# A nanobody on the helix and strand surface of TusB

The nanobody covers a patch of TusB, a sulfurtransferase complex subunit from Pseudomonadota, where a helix lies beside beta strands. The surface is largely hydrophobic, with several acidic side chains.

Target sequence: MTLHILNTSPSDRTTFLSCRQALSDEDTLLLIEDGTYWALPLHRRELSHLSARVVVLAPDCQARGIGTDSLNEVDDAGFVALTVQHTRIVSWF

Starting nanobody: QVQLQESGGGLVQAGGSLRLSCAASGNSFSRMVMGWYRQAPGKEREFVAAISRTGATGYADSVKGRFTISRDNAKNTVYLQMNSLKPEDTAVYYCASINYGYWGQGTQVTVSS

The two are predicted to dock like this:
């Protein structure tokens, strides 16, 4: 199980596509910082096609005014819990 | 752009203690989720401990109760206090910025029996 962390916005499609190519169905994708803009409704279809569980970092969404009603979210303690739960971590930036 | 520099490794007898430090360059440390990983010869790198931006911590089962991760944002530094050391803790210890993907070069910890 790999935790993939994406911190770049939809304006950087190359990074997203590289991340998507590396995902497996047992992995988790965590959206943080500007990566939380992928959680906007406009991008939801691209997220729904991913084979991995998608999670957003709630404080980063709050800082950007991004609603999380239909998304799995974690706080900062939940972020640390994810790092404990995954054997590998990959950061996409 | 961020550099991570570990220090405090060395040789210690079983049952002893060491404190590792990791200094981060730049002005983004307060936004980093910091972690310690270790790699013994012939093994994969493994998770040791992590600390969130707000001070929440998590530990691998093998180190719980013996190791403590902490941070000092004023000094741009994360620490790993290692107590009750065992020969099995012998490894290169790496500091990482988990959310930004930066890694230090590692510091050797050797625990003799």
């Amino acid at each position: 199980m790999t935790l993939h962390i994406l911190n770049t916005s939809p304006s950087d499609r190359t990074t997203f596509l590289s991340c998507r190519q590396a995902l497996s169905d047992e992995d988790t994708l965590l959206l943080i910082e500007d990566g939380t803009y992928w959680a906007l409704p406009l991008h939801r279809r691209e997220l729904s096609h991913l084979s991995a569980r998608v999670v957003v970092l709630a404080p980063d969404c709050q800082a950007r005014g991004i609603g999380t009603d239909s998304l799995n979210e974690v706080d900062d303690a939940g972020f640390v819990a994810l790092t404990v739960q995954h054997t590998r971590i990959v950061s996409w930036f | 752009q961020v550099q991570l520099q570990e220090s405090g490794g060395g040789l210690v007898q079983a049952g002893g203690s060491l404190r590792l430090s990791c200094a981060a360059s730049g002005n983004s440390f307060s936004r980093m989720v910091m972690g310690w990983y270790r790699q013994a010869p012939g093994k994969e790198r493994e998770f040791v401990a992590a600390i969130s931006r707000t001070g929440a911590t998590g530990y691998a089962d093998s180190v719980k109760g013996r190791f403590t991760i902490s941070r000092d944002n004023a000094k741009n530094t994360v620490y790993l206090q290692m107590n009750s050391l065992k020969p099995e803790d012998t490894a290169v210890y790496y500091c990482a910025s988990i959310n930004y993907g930066y890694w230090g070069q590692g510091t050797q910890v050797t625990v003799s029996s």

The target helix presents D76, A77, F79, V80, T83 and V84. Its strands contribute L57, I89, V90 and S91, and its loops I32, E33 and F93. Numbering runs sequentially along each chain, without an antibody scheme, and residues below are the nanobody's unless assigned to the target.

All structures and binding effects here are computed, not measured. Each round mutates the working design, the best so far, and is compared with it.

## CDR2 and the helix

Round 1. S52 rests against target D76. What does S52G do?

Result: Computed binding holds steady, and the starting design stays. G52 only grazes target V80, suggesting that the serine's contact contributes little at this stage.

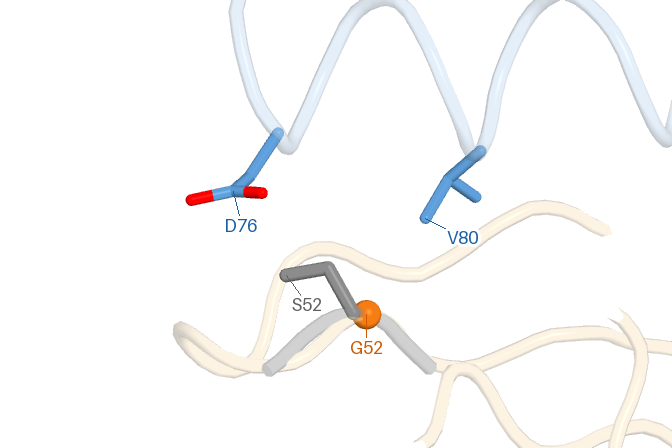
S52G with target D76 and V80, showing the old side chain in gray, the new in orange and target residues in blue. These views use one predicted model apiece and draw its polar contacts as dashes; the discussion ignores those that don't recur across predictions.

Round 2. R31 brushes target E33, S52 meets target D76, and R53 forms salt bridges with target D60 and D76. How do R31K, S52N and R53K fare?

Result: Computed binding goes down sharply, and the variant cannot be reliably placed. The lysines preserve the positive charges, so charge alone seems insufficient, though no single mutation can be blamed.

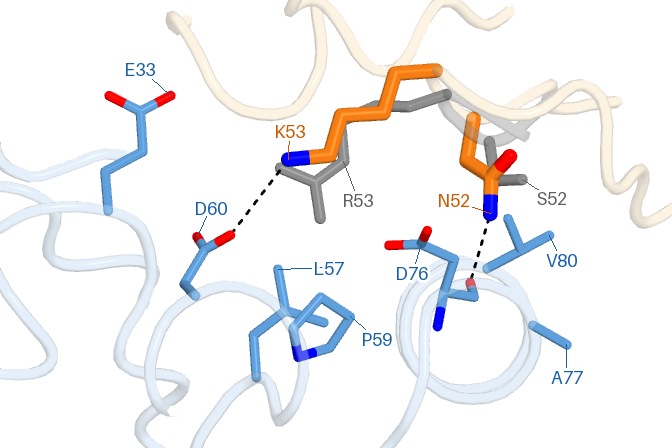
R53K and S52N with target E33, L57, P59, D60, D76, A77 and V80.

Round 3. I51 has only glancing contact with target V80. What follows from I51N?

Result: Computed binding goes down. N51 makes the same faint contact, so the interface offers no explanation. Isoleucine may support the nanobody's own fold.

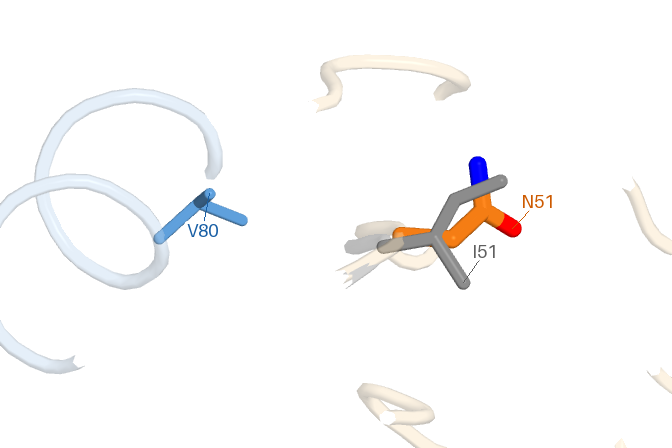
I51N with target V80.

## The CDR loops around target F79 and D76

Round 4. M32 has no stable target contact, N99 lies against target I32 and F79, and G101 skims target S91 and F93. What happens with M32Y, N99H and G101D?

Result: The combination sends computed binding down. H99 keeps the same partners, Y32 has none, and D101 grazes target S91. Such similar contacts leave the cause unclear.

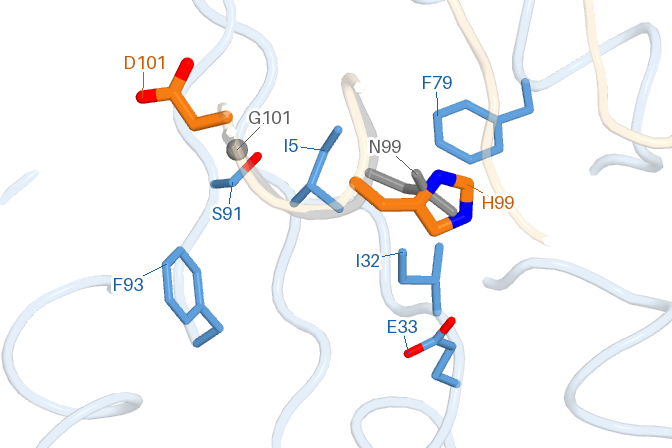
N99H and G101D with target I5, I32, E33, F79, S91 and F93.

Round 5. R53 pairs with target D60 and D76, while G101 hardly reaches target S91 and F93. What do R53H and G101N do?

Result: Computed binding goes far down, with no dependable pose. Histidine, shorter and mostly neutral, probably cannot sustain the salt bridges, but N101 may also contribute.

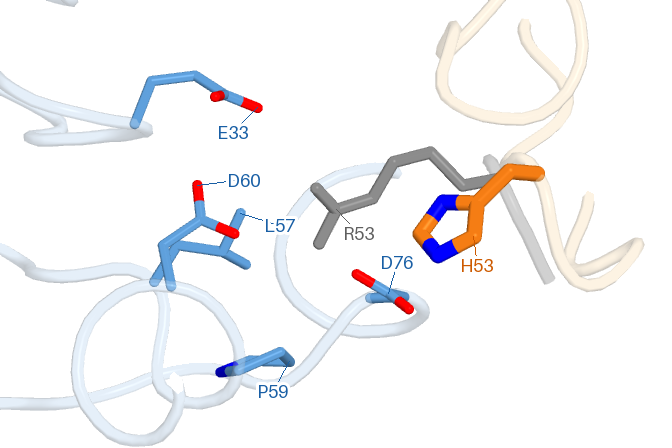
R53H with target E33, L57, P59, D60 and D76.

Round 6. T54 brushes target D76, and N99 contacts target I32 and F79. How does T54R with N99H compare?

Result: Computed binding goes down steeply. R54 gains a salt bridge to target D76 and H99 keeps its partners, but Y100 loses its packing against target E33. A new charge pair evidently guarantees no gain. N99H also appears in round 4, making it a suspect, though it is not isolated.

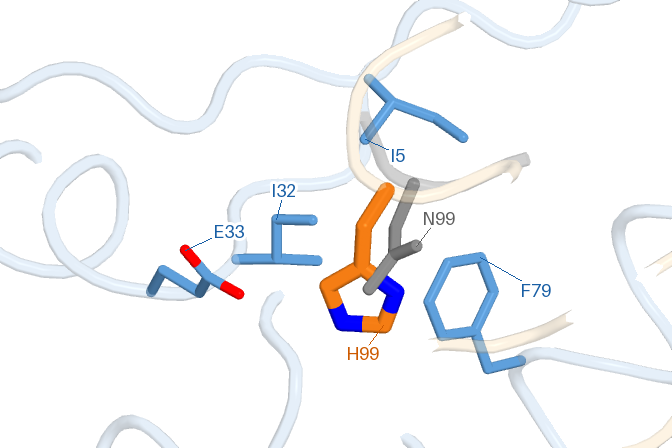
N99H with target I5, I32, E33 and F79.

Round 7. R53 bridges target D60 and D76, and A56 sits against target A77. What comes of R53W and A56S?

Result: Computed binding goes up, and both mutations enter the working design. W53 lies against target L57 and D76, while S56 still meets target A77. S52 and the T54 backbone gain hydrogen bonds to target D76, and F47 reaches target T83, although I98 loses its backbone hydrogen bond to target S91. Aromatic packing and the added hydrogen bonds plausibly outweigh the lost salt bridges, but the credit belongs to the pair.

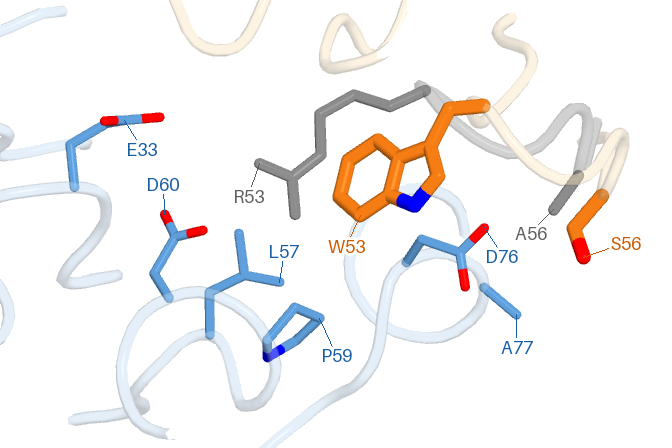
R53W and A56S with target E33, L57, P59, D60, D76 and A77.

## The interface rim and the target strand

Round 8. Y59 only just reaches target V84. What is the effect of Y59R?

Result: Computed binding is about level, so Y59 stays. Arginine makes the same marginal contact, suggesting a peripheral position.

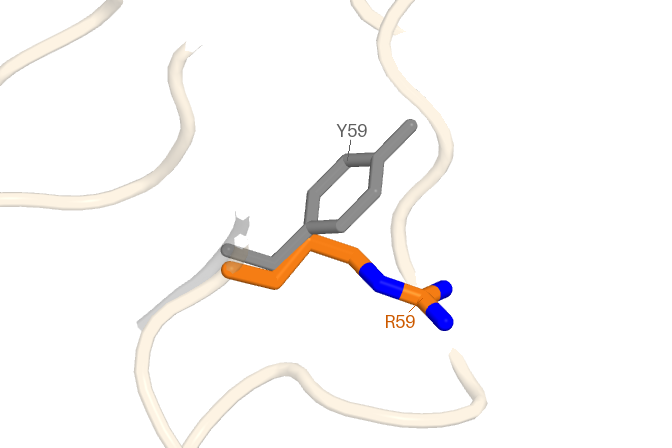
Y59R, with no target residue near enough to draw.

Round 9. G101 in CDR3 lightly touches target S91 and F93. What does G101S bring?

Result: Computed binding goes up, and S101 is carried forward. It hydrogen bonds with target S91 through both backbone and side-chain atoms. The N99 backbone also bonds to that residue, while V33 gains packing with target V80 and W53 with target F79. The small hydroxyl side chain appears to fasten CDR3 to the strand and help seat the other loops.

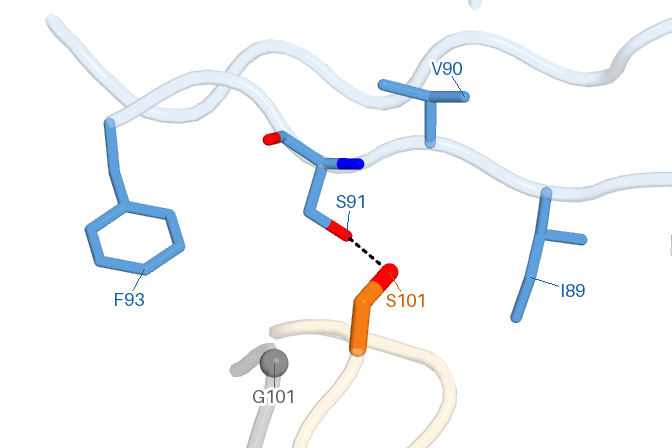
G101S with target I89, V90, S91 and F93.

Round 10. S28 makes no lasting target contact, while R31 now forms a salt bridge with target D60. How do S28T and R31S fare?

Result: Computed binding hardly moves, and neither mutation is kept. Neither new residue holds on to the target, so the salt bridge seems dispensable.

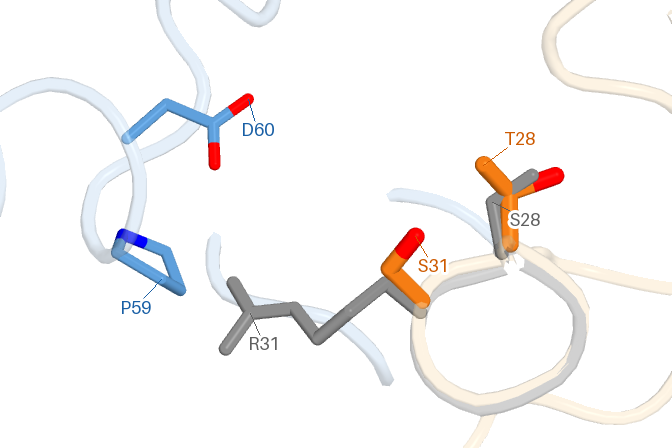
R31S and S28T with target P59 and D60.

## Helix and strand contacts of CDR2 and CDR3

Round 11. S56 rests on target A77, and G58 skims target V80 and V84. What happens with S56D and G58A?

Result: Computed binding goes down heavily, and no trustworthy pose emerges. Aspartate might be repelled by target D76, or alanine might crowd the helix.

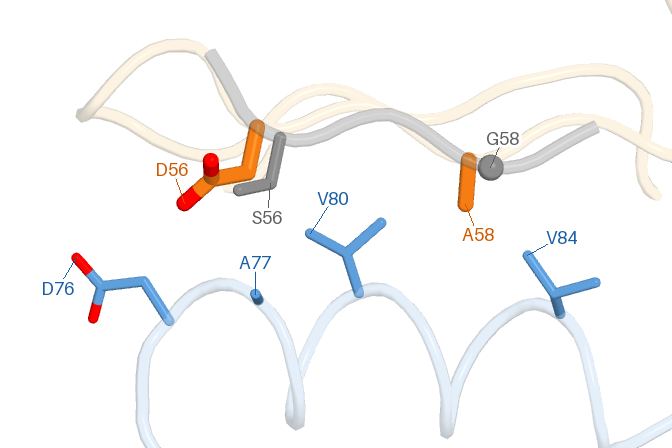
S56D and G58A with target D76, A77, V80 and V84.

Round 12. R31 pairs with target D60, T54 hydrogen bonds to target D76, and N99 contacts target I32, F79 and S91. What do R31S, T54R and N99D do?

Result: They take computed binding far down, leaving the pose uncertain. Since R31S is tolerated in round 10, likelier causes are the loss of threonine's hydrogen bonding or a charge at 99 beside hydrophobic residues.

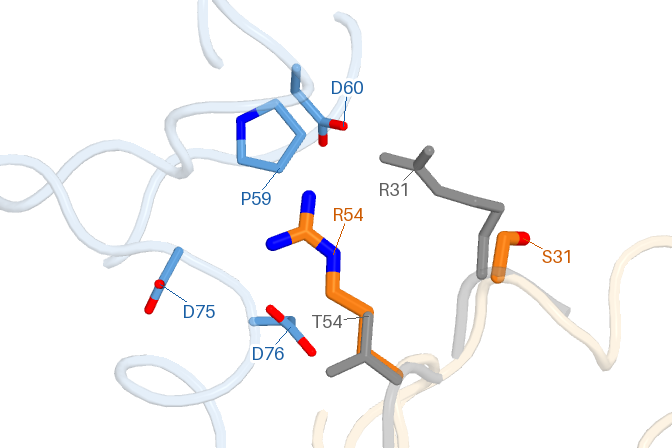
T54R and R31S, laid onto the earlier design's pose, with target P59, D60, D75 and D76.

Round 13. W53 covers target L57, D76 and F79, N99 meets target I32, F79 and S91, and S101 bonds to target S91. What follows from W53R, N99D and S101G?

Result: Computed binding goes down sharply. R53 recovers its salt bridges and D99 keeps the asparagine's contacts, but G101 retains only a backbone bond to target S91. V33, F47 and S52 lose interactions with the helix. Undoing earlier mutations probably explains part of the drop, and the charge at 99 may add to it.

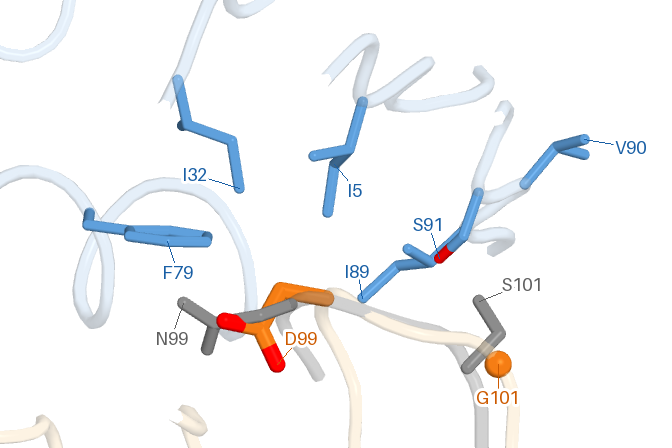
N99D and S101G with target I5, I32, F79, I89, V90 and S91.

Round 14. G58 lies in faint contact with target V80 and V84. How does G58M compare?

Result: Computed binding goes down by a wide margin. M58 presses against target A81 and V84, but V33 loses its packing with target V80, F47 its packing with target T83, and T54 its backbone bond to target D76. The added bulk probably props the nanobody away from the helix.

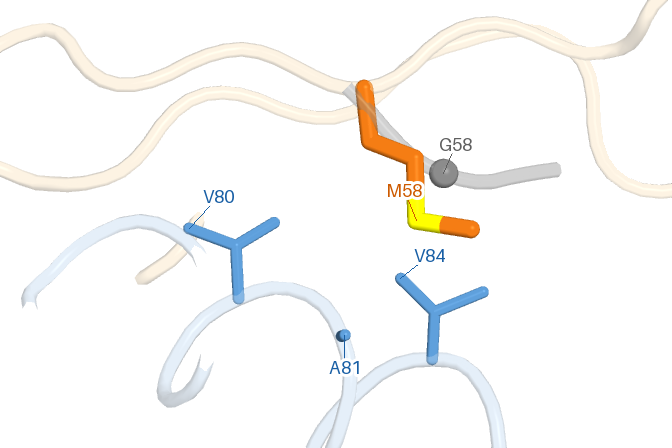
G58M with target V80, A81 and V84.

## CDR1 and the centre of the interface

Round 15. S28 has no regular partner on the target. What does S28T do alone?

Result: Computed binding is essentially unchanged, and S28 stays. T28 likewise finds no partner, consistent with a position outside the interface.

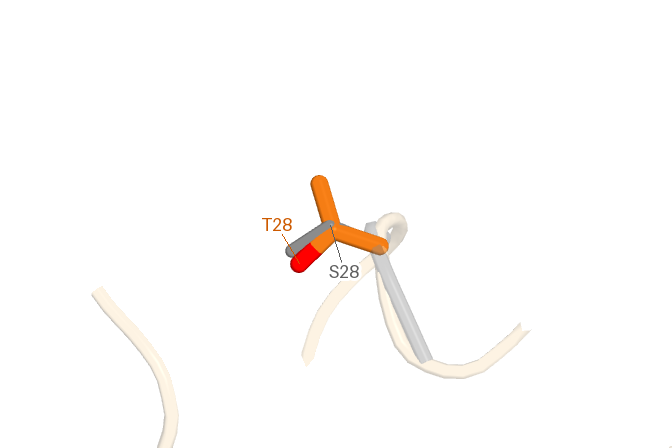
S28T, with no target residue near enough to draw.

Round 16. A50 grazes target V80 and T83, N99 lies against target I32 and F79, and both N99 and S101 bond to target S91. What comes of A50R, N99R and S101G?

Result: Computed binding goes far down, without a credible pose. Long, charged arginines likely fit poorly against this hydrophobic surface, and the hydroxyl at 101 is lost too.

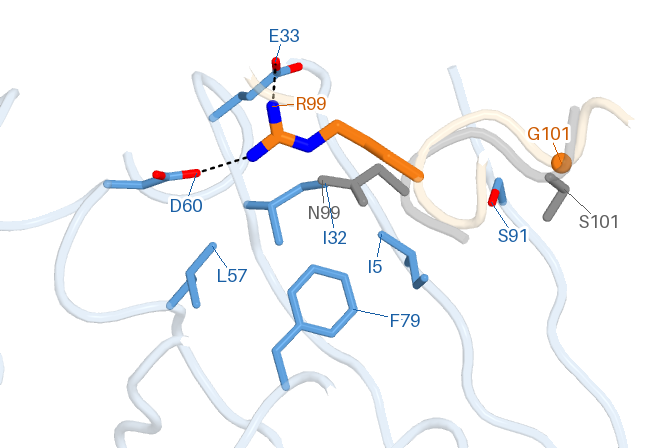
N99R and S101G with target I5, I32, E33, L57, D60, F79 and S91.

Round 17. R31 pairs with target D60, M32 lacks a stable contact, and Y102 brushes target F93. How do R31S, M32Q and Y102S fare?

Result: Computed binding goes up, and all three join the working design. None of the new residues steadily touches the target. S101 gains packing with target V90, while T54 loses its backbone bond to target D76. A smaller residue at 102 might let CDR3 settle against the strand, but the contacts do not establish the cause.

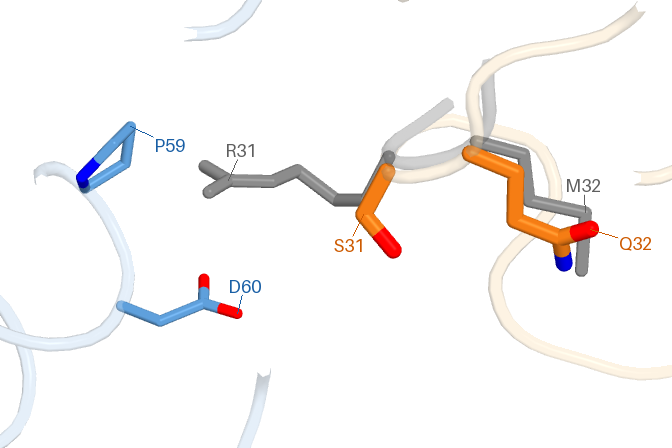
R31S and M32Q with target P59 and D60.

Round 18. N99 sits against target I32 and F79, its backbone bonded to target S91. What is the effect of N99I?

Result: Computed binding goes down steeply. I99 keeps those contacts, yet V33, F47 and I98 lose packing with target V80, T83 and F79, respectively. Although isoleucine matches the hydrophobic surroundings, its branching near the backbone may shift the wider interface.

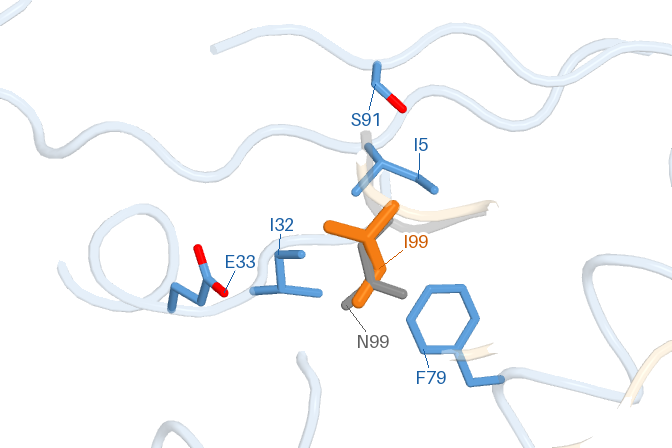
N99I with target I5, I32, E33, F79 and S91.

## The whole interface

The best design is that of round 17, carrying R31S, M32Q, R53W, A56S, G101S and Y102S. Its computed binding is far above that of the start, and its interface is predicted with confidence.

Final nanobody: QVQLQESGGGLVQAGGSLRLSCAASGNSFSSQVMGWYRQAPGKEREFVAAISWTGSTGYADSVKGRFTISRDNAKNTVYLQMNSLKPEDTAVYYCASINYSSWGQGTQVTVSS

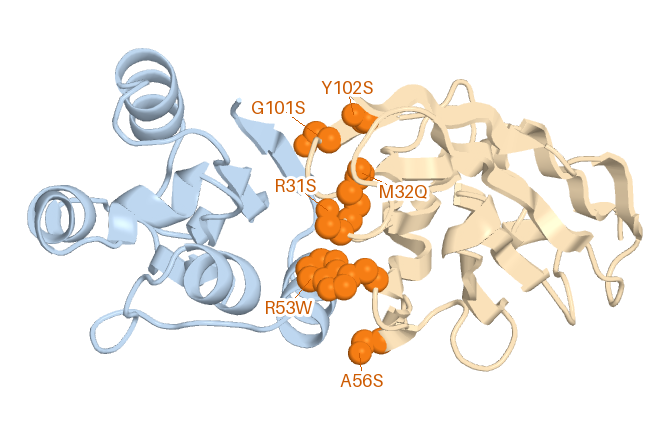
The final complex, with the target pale blue, the nanobody pale orange and side chains that differ from the start as orange spheres.

The predictions favor hydrophobic cover for the target helix from V33, F47, A50 and I98, with I98 and W103 against target I89. In CDR2 they favor aromatic W53 together with small S56, while S52 and T54 hydrogen bond to target D76. In CDR3 they favor asparagine at 99 against target I32 and F79, tyrosine at 100 on target E33, and serine at 101 bonded to target S91, the only gain traced to a single mutation.

Salt bridges to target D60 and D76 appear optional. The predictions argue against bulk at 58, asparagine at 51 and isoleucine at 99. Less certainly, because the mutations come in groups, they also argue against histidine at 99 and new charges at 50, 54, 56 or 99.